# Tuning an antibody Fv against acyl carrier protein

The target is acyl carrier protein, a small protein that carries growing acyl chains during fatty acid synthesis. The site spans helices and adjoining loops, where acidic side chains border a hydrophobic patch.

Target sequence: MNDYLNELTLLFQEVLENEDINLTEETNANDIDEWDSINHIYLVVEIEKKFNIKFSSSQILEWKNVGDIITSIKEKMK

Starting Fv: VH: QVQLQESGPGLVKPSQTLSLTCSFSGFSPPADSVNIGWIRQPSGKGLEWLAHIGKGDKSDYNPSLKSRLTISKDTSKNQVSLKITSVTAADTAVYFCAHLHSHFLTFKYWGQGTLVTVSS VL: DIQMTQSTSSLSASVGDRVTITCRASQSISKYFNWYQQKPGKAVKLLIYYASYLVSGVPSRFSGSGSGTDYTLTISSLQQEDFATYFCQQGYSLPITFGQGTKLEIK

Backbone model:
């Protein structure tokens, strides 16, 4: 859990272009101004590359927070 | 709300330096982290990327124009400037500034554009 | 440099028509590909990013598809407000390059 959160924090900082981002599993798009619909998809693209996985369209649309993203990563990796 | 506004001279004589300014606002990250690019469009023609600048003054230039271009920013004023030296009639265009996502090279938000005419 | 080719510079259509605009890259660009809309006197507007994703607020009649070198923009039922010039753009590598544009005109 902490390893995924640390990896996602670095990835979010890069993709959202904000080095001050610190994620928790409860973090959602309302907590981060740069996390708009465009950047949401860019985050998905980079997560898929990082972990060599593919999310379904329904998973992407249903995420409520970072914790949901981590859960989806774990499901796709085993 | 993200806003970008170009400012330019309107008319420039051949061989002079064209100076443009982009004022931007509505971004949450520090002004230094905001990536701004310049794109131009000659009348009735396509779009040509000129340059962009972002964090730590990291910049890239269109190689075909690089010798004549200088991009800079003033984070205290939320402004990015572009200079084009030795202008000719071929530099007559509408000039846009736009917010660039530097990793995906996508222009998310654009200014309205400013017309610059190079004429004697 | 990656050349972006829109083979059709002007396309005439009527309200209600299905319209497809194509763009070809000179090499594979892995969906780092965007569509923009330009109307006279207006700021350029990002419509579609990463080949197929609609910007929030863009009508669902717009769709994008493609991979590798070949990309398309489709308008399923053309509306009056859709008459504009459409530009494709690759974001795979520098220098950033655009297609020449396809002007969609009323028939």
């Amino acid at each position: 859990m902490n390893d995924y959160l640390n990896e996602l924090t670095l990835l979010f900082q890069e993709v959202l272009e904000n080095e001050d981002i610190n994620l928790t599993e409860e973090t959602n798009a309302n907590d981060i101004d740069e996390w708009d619909s465009i950047n949401h998809i860019y985050l998905v693209v980079e997560i898929e590359k990082k972990f060599n996985i593919k999310f379904s369209s329904s998973q992407i649309l249903e995420w409520k927070n970072v914790g949901d993203i981590i859960t989806s990563i774990k499901e796709k990796m085993k | 709300q993200v806003q970008l506004q170009e400012s330019g001279p309107g008319l420039v004589k051949p061989s002079q330096t064209l100076s443009l300014t982009c004022s931007f606002s509505g971004f949450s990250p520090p002004a230094d982290s905001v990536n701004i690019g310049w794109i131009r469009q000659p009348s009735g023609k396509g779009l040509e990327w000129l340059a962009h600048i972002g964090k730590g003054d990291k910049s890239d230039y269109n190689p075909s124009l690089k010798s004549r271009l200088t991009i800079s920013k003033d984070t205290s004023k939320n402004q990015v400037s572009l200079k084009i030296t030795s202008v000719t009639a071929a530099d007559t265009a509408v000039y846009f500034c736009a917010h660039l996502h530097s990793h995906f090279l996508t222009f998310k938000y654009w200014g309205q554009g400013t017309l610059v005419t190079v004429s004697s | 440099d990656i050349q972006m080719t829109q083979s059709t510079s002007s396309l005439s259509a009527s309200v209600g028509d299905r319209v497809t605009i194509t763009c070809r890259a000179s090499q594979s660009i892995s969906k780092y590909f965007n569509w923009y809309q330009q109307k006279p006197g207006k700021a350029v507007k990002l419509l579609i990013y990463y080949a197929s994703y609609l910007v929030s607020g863009v009508p669902s009649r717009f769709s994008g598809s493609g991979s590798g070198t070949d990309y398309t923009l489709t308008i399923s039922s053309l509306q009056q407000e859709d008459f504009a010039t459409y530009f494709c753009q690759q974001g795979y590598s520098l220098p950033i390059t655009f297609g020449q544009g396809t002007k969609l005109e009323i028939k």

Every structure and binding outcome here is computed, not measured. Numbering is sequential along each chain rather than following an antibody scheme. Binder residues are marked heavy-chain or light-chain, and all others are the target's. Each trial modifies the parent sequence, the best design up to that point.

## Heavy-chain S102M

Is the S102M version a better binder than the parent sequence?

No, they are predicted to be on par, so serine stays. In CDR-H3, heavy-chain Ser102 hydrogen-bonds to target Glu17. Methionine bonds to the same residue through its backbone, and its longer nonpolar side chain appears to add nothing.

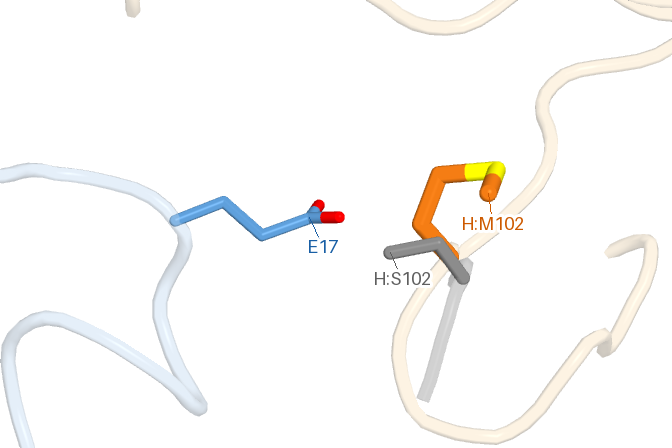
Heavy-chain S102M beside target Glu17, with the old side chain gray, the new one orange and the target blue. Each close-up shows one of several predicted models, with close polar atoms joined by dashes; some don't hold up in repeat predictions, and the text doesn't count them.

## Heavy-chain P29Q/K108R

Does P29Q/K108R weaken binding?

No, it strengthens predicted binding, and both replacements carry forward. In CDR-H1, heavy-chain Pro29 rests against target Glu34, whereas glutamine lies against Asn18 and makes a backbone hydrogen bond to Glu34. Neighbouring heavy-chain Ser28 shifts its hydrogen bond from target Asp33 to Glu34.

In CDR-H3, heavy-chain Arg108 keeps lysine's salt bridge to target Asp36 and its contact with Ile38, but loses the hydrogen bond to Asn39. Either replacement could account for the gain.

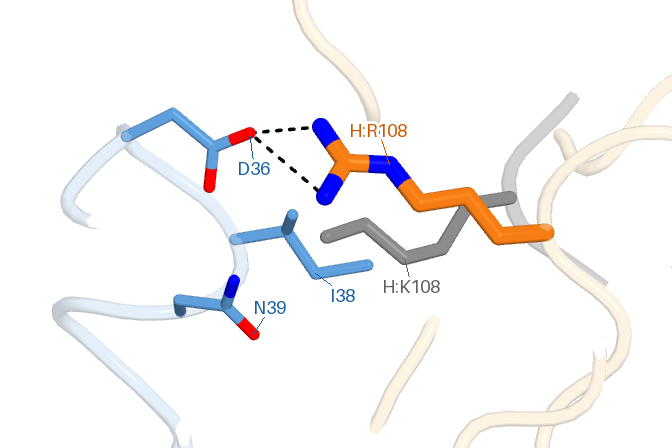
Heavy-chain K108R with target Asp36, Ile38 and Asn39.

## Heavy-chain F104L/light-chain N34L

Does F104L/N34L retain, exceed or fall short of the parent sequence's binding?

It is predicted to fall short and is dropped. Heavy-chain Phe104 in CDR-H3 spans target Tyr42, Val45 and Glu46, while leucine reaches only Tyr42. Light-chain position 34 in CDR-L1 grazes Tyr42 with either side chain. Elsewhere, hydrogen bonds to target Val15 and Glu34 and packing against Asp33 disappear. Losing the broad ring plausibly hurts, though this pair cannot isolate its effect.

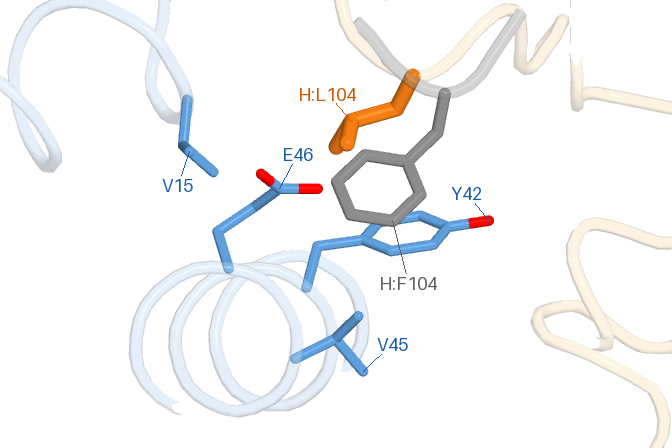
Heavy-chain F104L with target Val15, Tyr42, Val45 and Glu46.

## Heavy-chain Q29H/light-chain S56Q

What verdict would you give Q29H/S56Q?

Unfavourable: modelled binding goes down, so the parent sequence stands. Heavy-chain His29 leans on target Glu34 but lacks glutamine's backbone hydrogen bond and Asn18 contact. Heavy-chain Lys55 also stops packing against target Glu19. Light-chain position 56 in CDR-L2 only skims target Ser37 before and after, so the CDR-H1 change is a plausible but unproven cause.

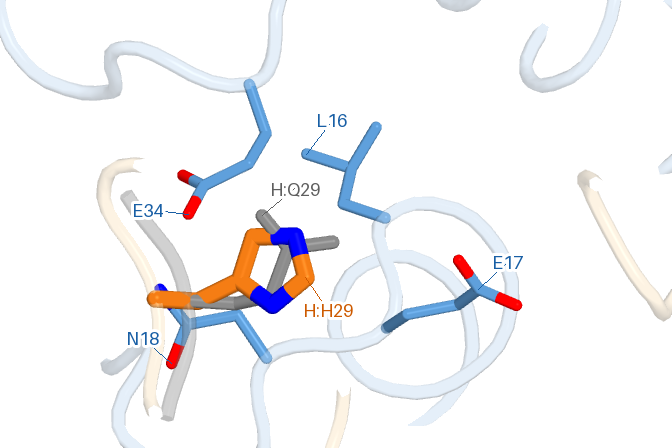
Heavy-chain Q29H with target Leu16, Glu17, Asn18 and Glu34.

## Heavy-chain D57N/L100V

Does D57N/L100V make a better or a worse binder?

A better one, by prediction, and both replacements are kept. Heavy-chain position 57 in CDR-H2 has no stable target contact in either form, and heavy-chain position 100 in CDR-H3 only brushes target Glu17. Hydrogen bonds from heavy-chain His101 to target Asn39 and from heavy-chain His103 to target Glu14 are lost. The contacts do not explain the gain, although removing a negative charge may suit an acidic target.

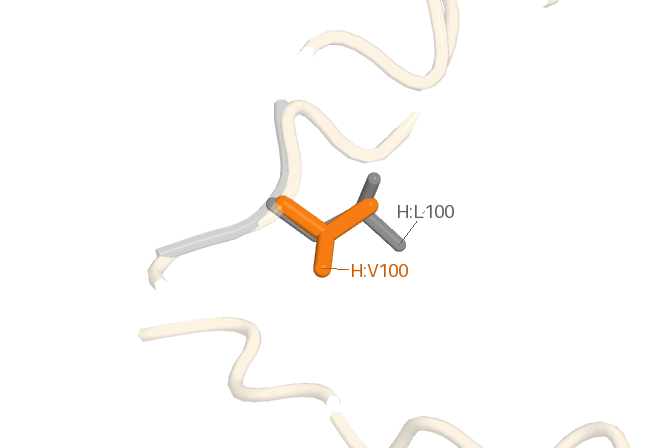
Heavy-chain L100V, with no target residue near enough to draw.

## Heavy-chain H103T

Does H103T improve on the parent sequence?

Yes, it is the better predicted binder and becomes the parent sequence. Heavy-chain His103 in CDR-H3 packs against target Glu46 and hydrogen-bonds to it, whereas threonine scarcely reaches Glu14 or Glu46. Reduced contact offers no obvious explanation, but the smaller residue may fit the loop more comfortably.

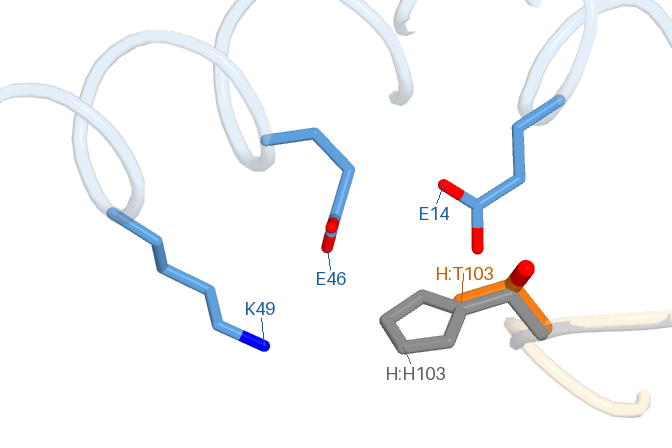
Heavy-chain H103T with target Glu14, Glu46 and Lys49.

## Light-chain Y49R

Does Y49R weaken binding?

Yes, predicted binding drops sharply, so tyrosine stays. Light-chain Tyr49, a framework residue, hydrogen-bonds to the backbone of target Ser37 and nestles against Ile38, Ile41 and Tyr42. With arginine, the complex cannot be modelled reliably. A flexible, charged side chain probably substitutes poorly for a ring on this hydrophobic patch.

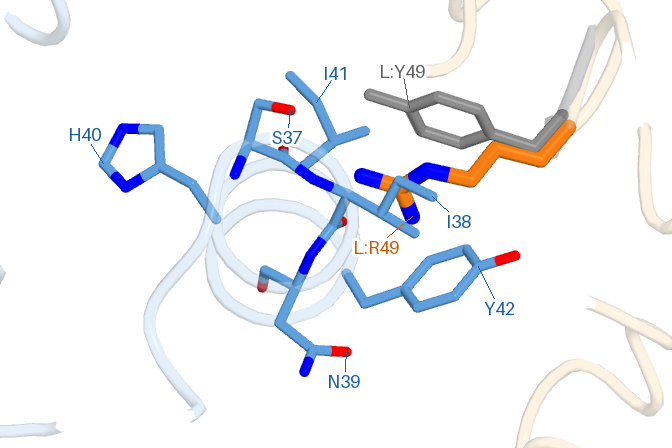
Light-chain Y49R laid onto the parent sequence's pose, with target Ser37 through Tyr42.

## Heavy-chain H101N/R108Q

Does H101N/R108Q match, beat or trail the parent sequence?

It trails far behind in predicted binding and is discarded. In CDR-H3, heavy-chain Asn101 preserves histidine's hydrogen bond to the target Val15 backbone and its Tyr42 contact, but no longer packs against Val15. Heavy-chain Gln108 still meets target Ile38 but, being neutral, forfeits the Asp36 salt bridge. Either loss, or both, may matter.

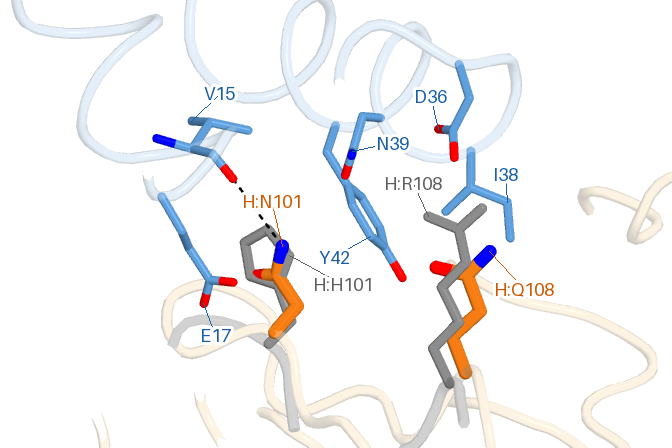
Heavy-chain H101N/R108Q with target residues including Val15, Asp36, Ile38 and Tyr42.

## Light-chain Y49D/Y53M

How would you judge Y49D/Y53M for binding?

Very unfavourable: computed binding falls steeply, and neither replacement is kept. Light-chain Asp49 touches and hydrogen-bonds to target Tyr42 but gives up Ser37, Ile38 and Ile41. In CDR-L2, light-chain Met53 keeps tyrosine's contact with target Ile41 and adds Ile38.

Among other shifts, heavy-chain Ser102 loses a hydrogen bond to target Glu17, and heavy-chain Asp32 approaches the like-charged target Glu19. A short acid seems ill suited to the hydrophobic patch, although methionine may share the blame.

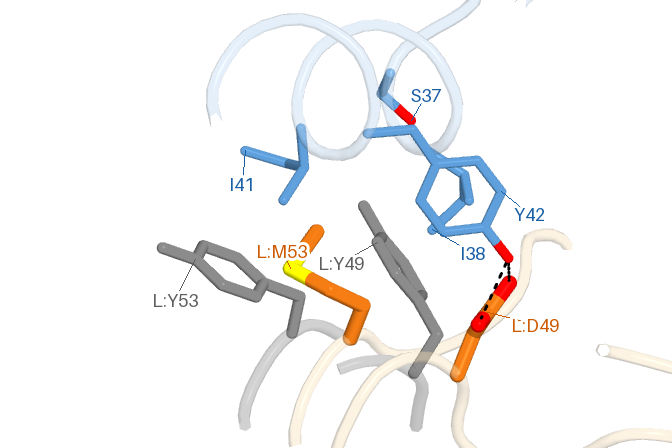
Light-chain Y49D/Y53M with target Ser37, Ile38, Ile41 and Tyr42.

## Heavy-chain T103H/R108K

Is the binder better or worse with T103H/R108K?

It is predicted to be worse, so both reversions are dropped. Heavy-chain His103 packs against and hydrogen-bonds to target Glu14, which threonine hardly reaches. Heavy-chain Lys108 holds target Asp36 and Ile38 as arginine does. These contacts leave the decline unexplained, though it agrees with the earlier gain from H103T.

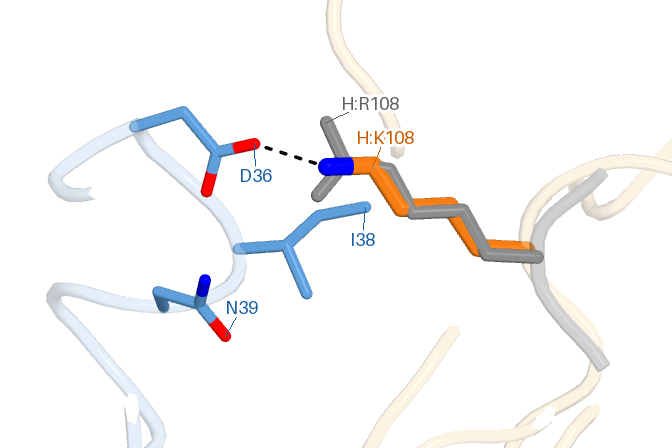
Heavy-chain R108K with target Asp36, Ile38 and Asn39.

## Heavy-chain H101V/R108Y

Is the H101V/R108Y version a better binder than the parent sequence?

No, it is expected to be far poorer and is set aside. In the parent sequence, heavy-chain His101 engages target Val15 and Tyr42, while heavy-chain Arg108 pairs with target Asp36. The variant yields no trustworthy pose, so its contacts are unknown. Valine's shorter reach and tyrosine's lack of positive charge could both contribute.

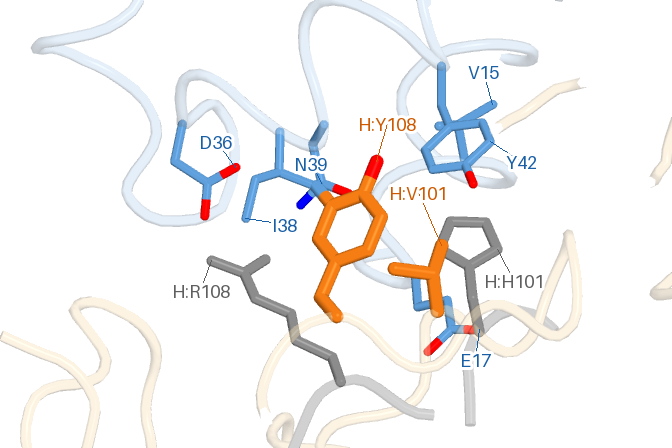
Heavy-chain H101V/R108Y with target residues including Val15, Asp36, Ile38 and Tyr42.

## Heavy-chain R108K/light-chain Y49V

Does R108K/Y49V weaken binding?

Yes, in the model it does, and the parent sequence is unchanged. Heavy-chain Lys108 maintains the contacts with target Asp36 and Ile38. Light-chain Val49 touches only target Ile38, losing Ile41, Tyr42 and the hydrogen bond to Ser37. Valine is hydrophobic but probably too small, though its effect cannot be separated from lysine's.

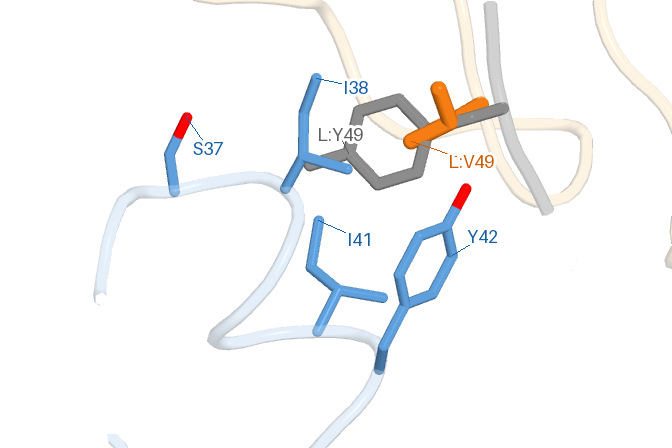
Light-chain Y49V with target Ser37, Ile38, Ile41 and Tyr42.

## Light-chain Y49K

Does Y49K retain, exceed or fall short of the parent sequence's binding?

It is predicted to fall far short and is rejected. Tyrosine ties together target Ser37, Ile38, Ile41 and Tyr42, whereas lysine gives no dependable binding geometry. As with arginine, positive charge seems unable to replace the ring here, even on an acidic target.

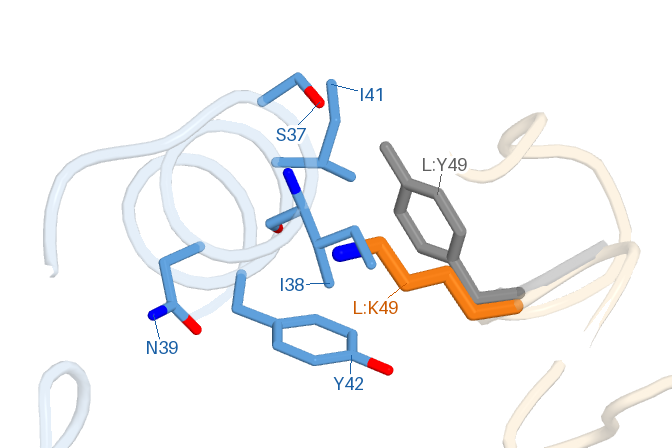
Light-chain Y49K laid onto the parent sequence's pose, with target Ser37, Ile38, Asn39, Ile41 and Tyr42.

## Heavy-chain S102R

What is your verdict on S102R?

Favourable: predicted binding goes up, and arginine is adopted. Heavy-chain Ser102 hydrogen-bonds only to target Glu17. Arginine keeps the backbone bond, packs against Glu14 and Glu17, and forms salt bridges with Glu14 and Glu19. Heavy-chain His101 also settles against target Glu17, and heavy-chain Thr103 against target Glu14. Since methionine brings no gain here, charge probably matters more than length alone.

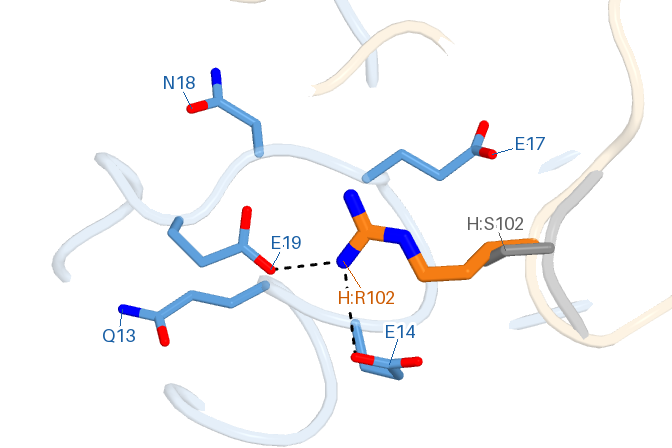
Heavy-chain S102R with target Gln13, Glu14, Glu17, Asn18 and Glu19.

## Heavy-chain F104L

Does F104L alone make a better or a worse binder?

A much worse one, by prediction, so phenylalanine stays. Leucine again keeps target Tyr42 but loses Val45 and Glu46, and packing elsewhere against Asp33 and Glu17 slips. New contacts from heavy-chain Thr106 to target Tyr42 and light-chain Tyr32 to target Val45 do not compensate. With the replacement isolated, the ring's breadth looks important.

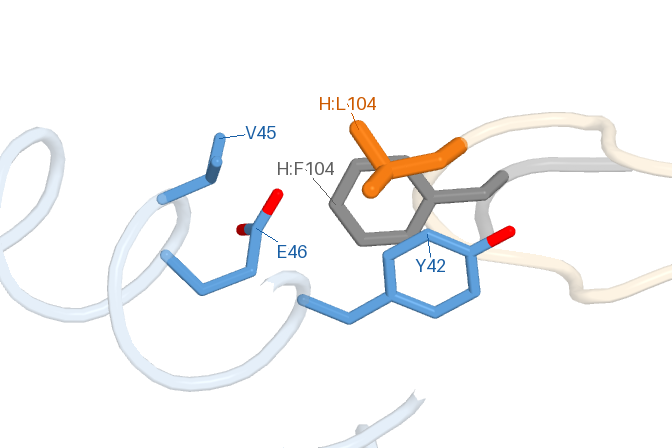
Heavy-chain F104L with target Tyr42, Val45 and Glu46.

## The resulting design

The best design carries heavy-chain P29Q/D57N/L100V/S102R/H103T/K108R with the original light chain. It is predicted to bind far better than the starting Fv, with a confidently modelled interface.

Final Fv: VH: QVQLQESGPGLVKPSQTLSLTCSFSGFSQPADSVNIGWIRQPSGKGLEWLAHIGKGNKSDYNPSLKSRLTISKDTSKNQVSLKITSVTAADTAVYFCAHVHRTFLTFRYWGQGTLVTVSS VL: DIQMTQSTSSLSASVGDRVTITCRASQSISKYFNWYQQKPGKAVKLLIYYASYLVSGVPSRFSGSGSGTDYTLTISSLQQEDFATYFCQQGYSLPITFGQGTKLEIK

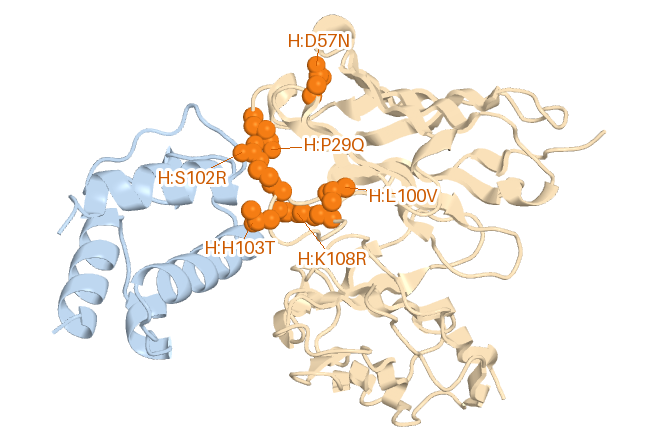
The whole final complex, with the target pale blue, the binder pale orange and the changed side chains as orange spheres.

## What this target wants

The predictions favour aromatic rings on the hydrophobic patch: light-chain Tyr49 against target Ile38, Ile41 and Tyr42, and heavy-chain Phe104 across target Tyr42 and Val45. They favour long, positive side chains beside the acids, with heavy-chain Arg102 reaching target Glu14 and Glu19, and heavy-chain Arg108 reaching target Asp36. Threonine is preferred over histidine at heavy-chain position 103.

Heavy-chain His101 and heavy-chain Gln29 combine packing with hydrogen bonding and look worth keeping, although they, like heavy-chain Arg108, are tested only in paired replacements. The predictions argue against charged or small residues at light-chain position 49, leucine at heavy-chain position 104, and giving up heavy-chain His101 together with the charge at heavy-chain position 108.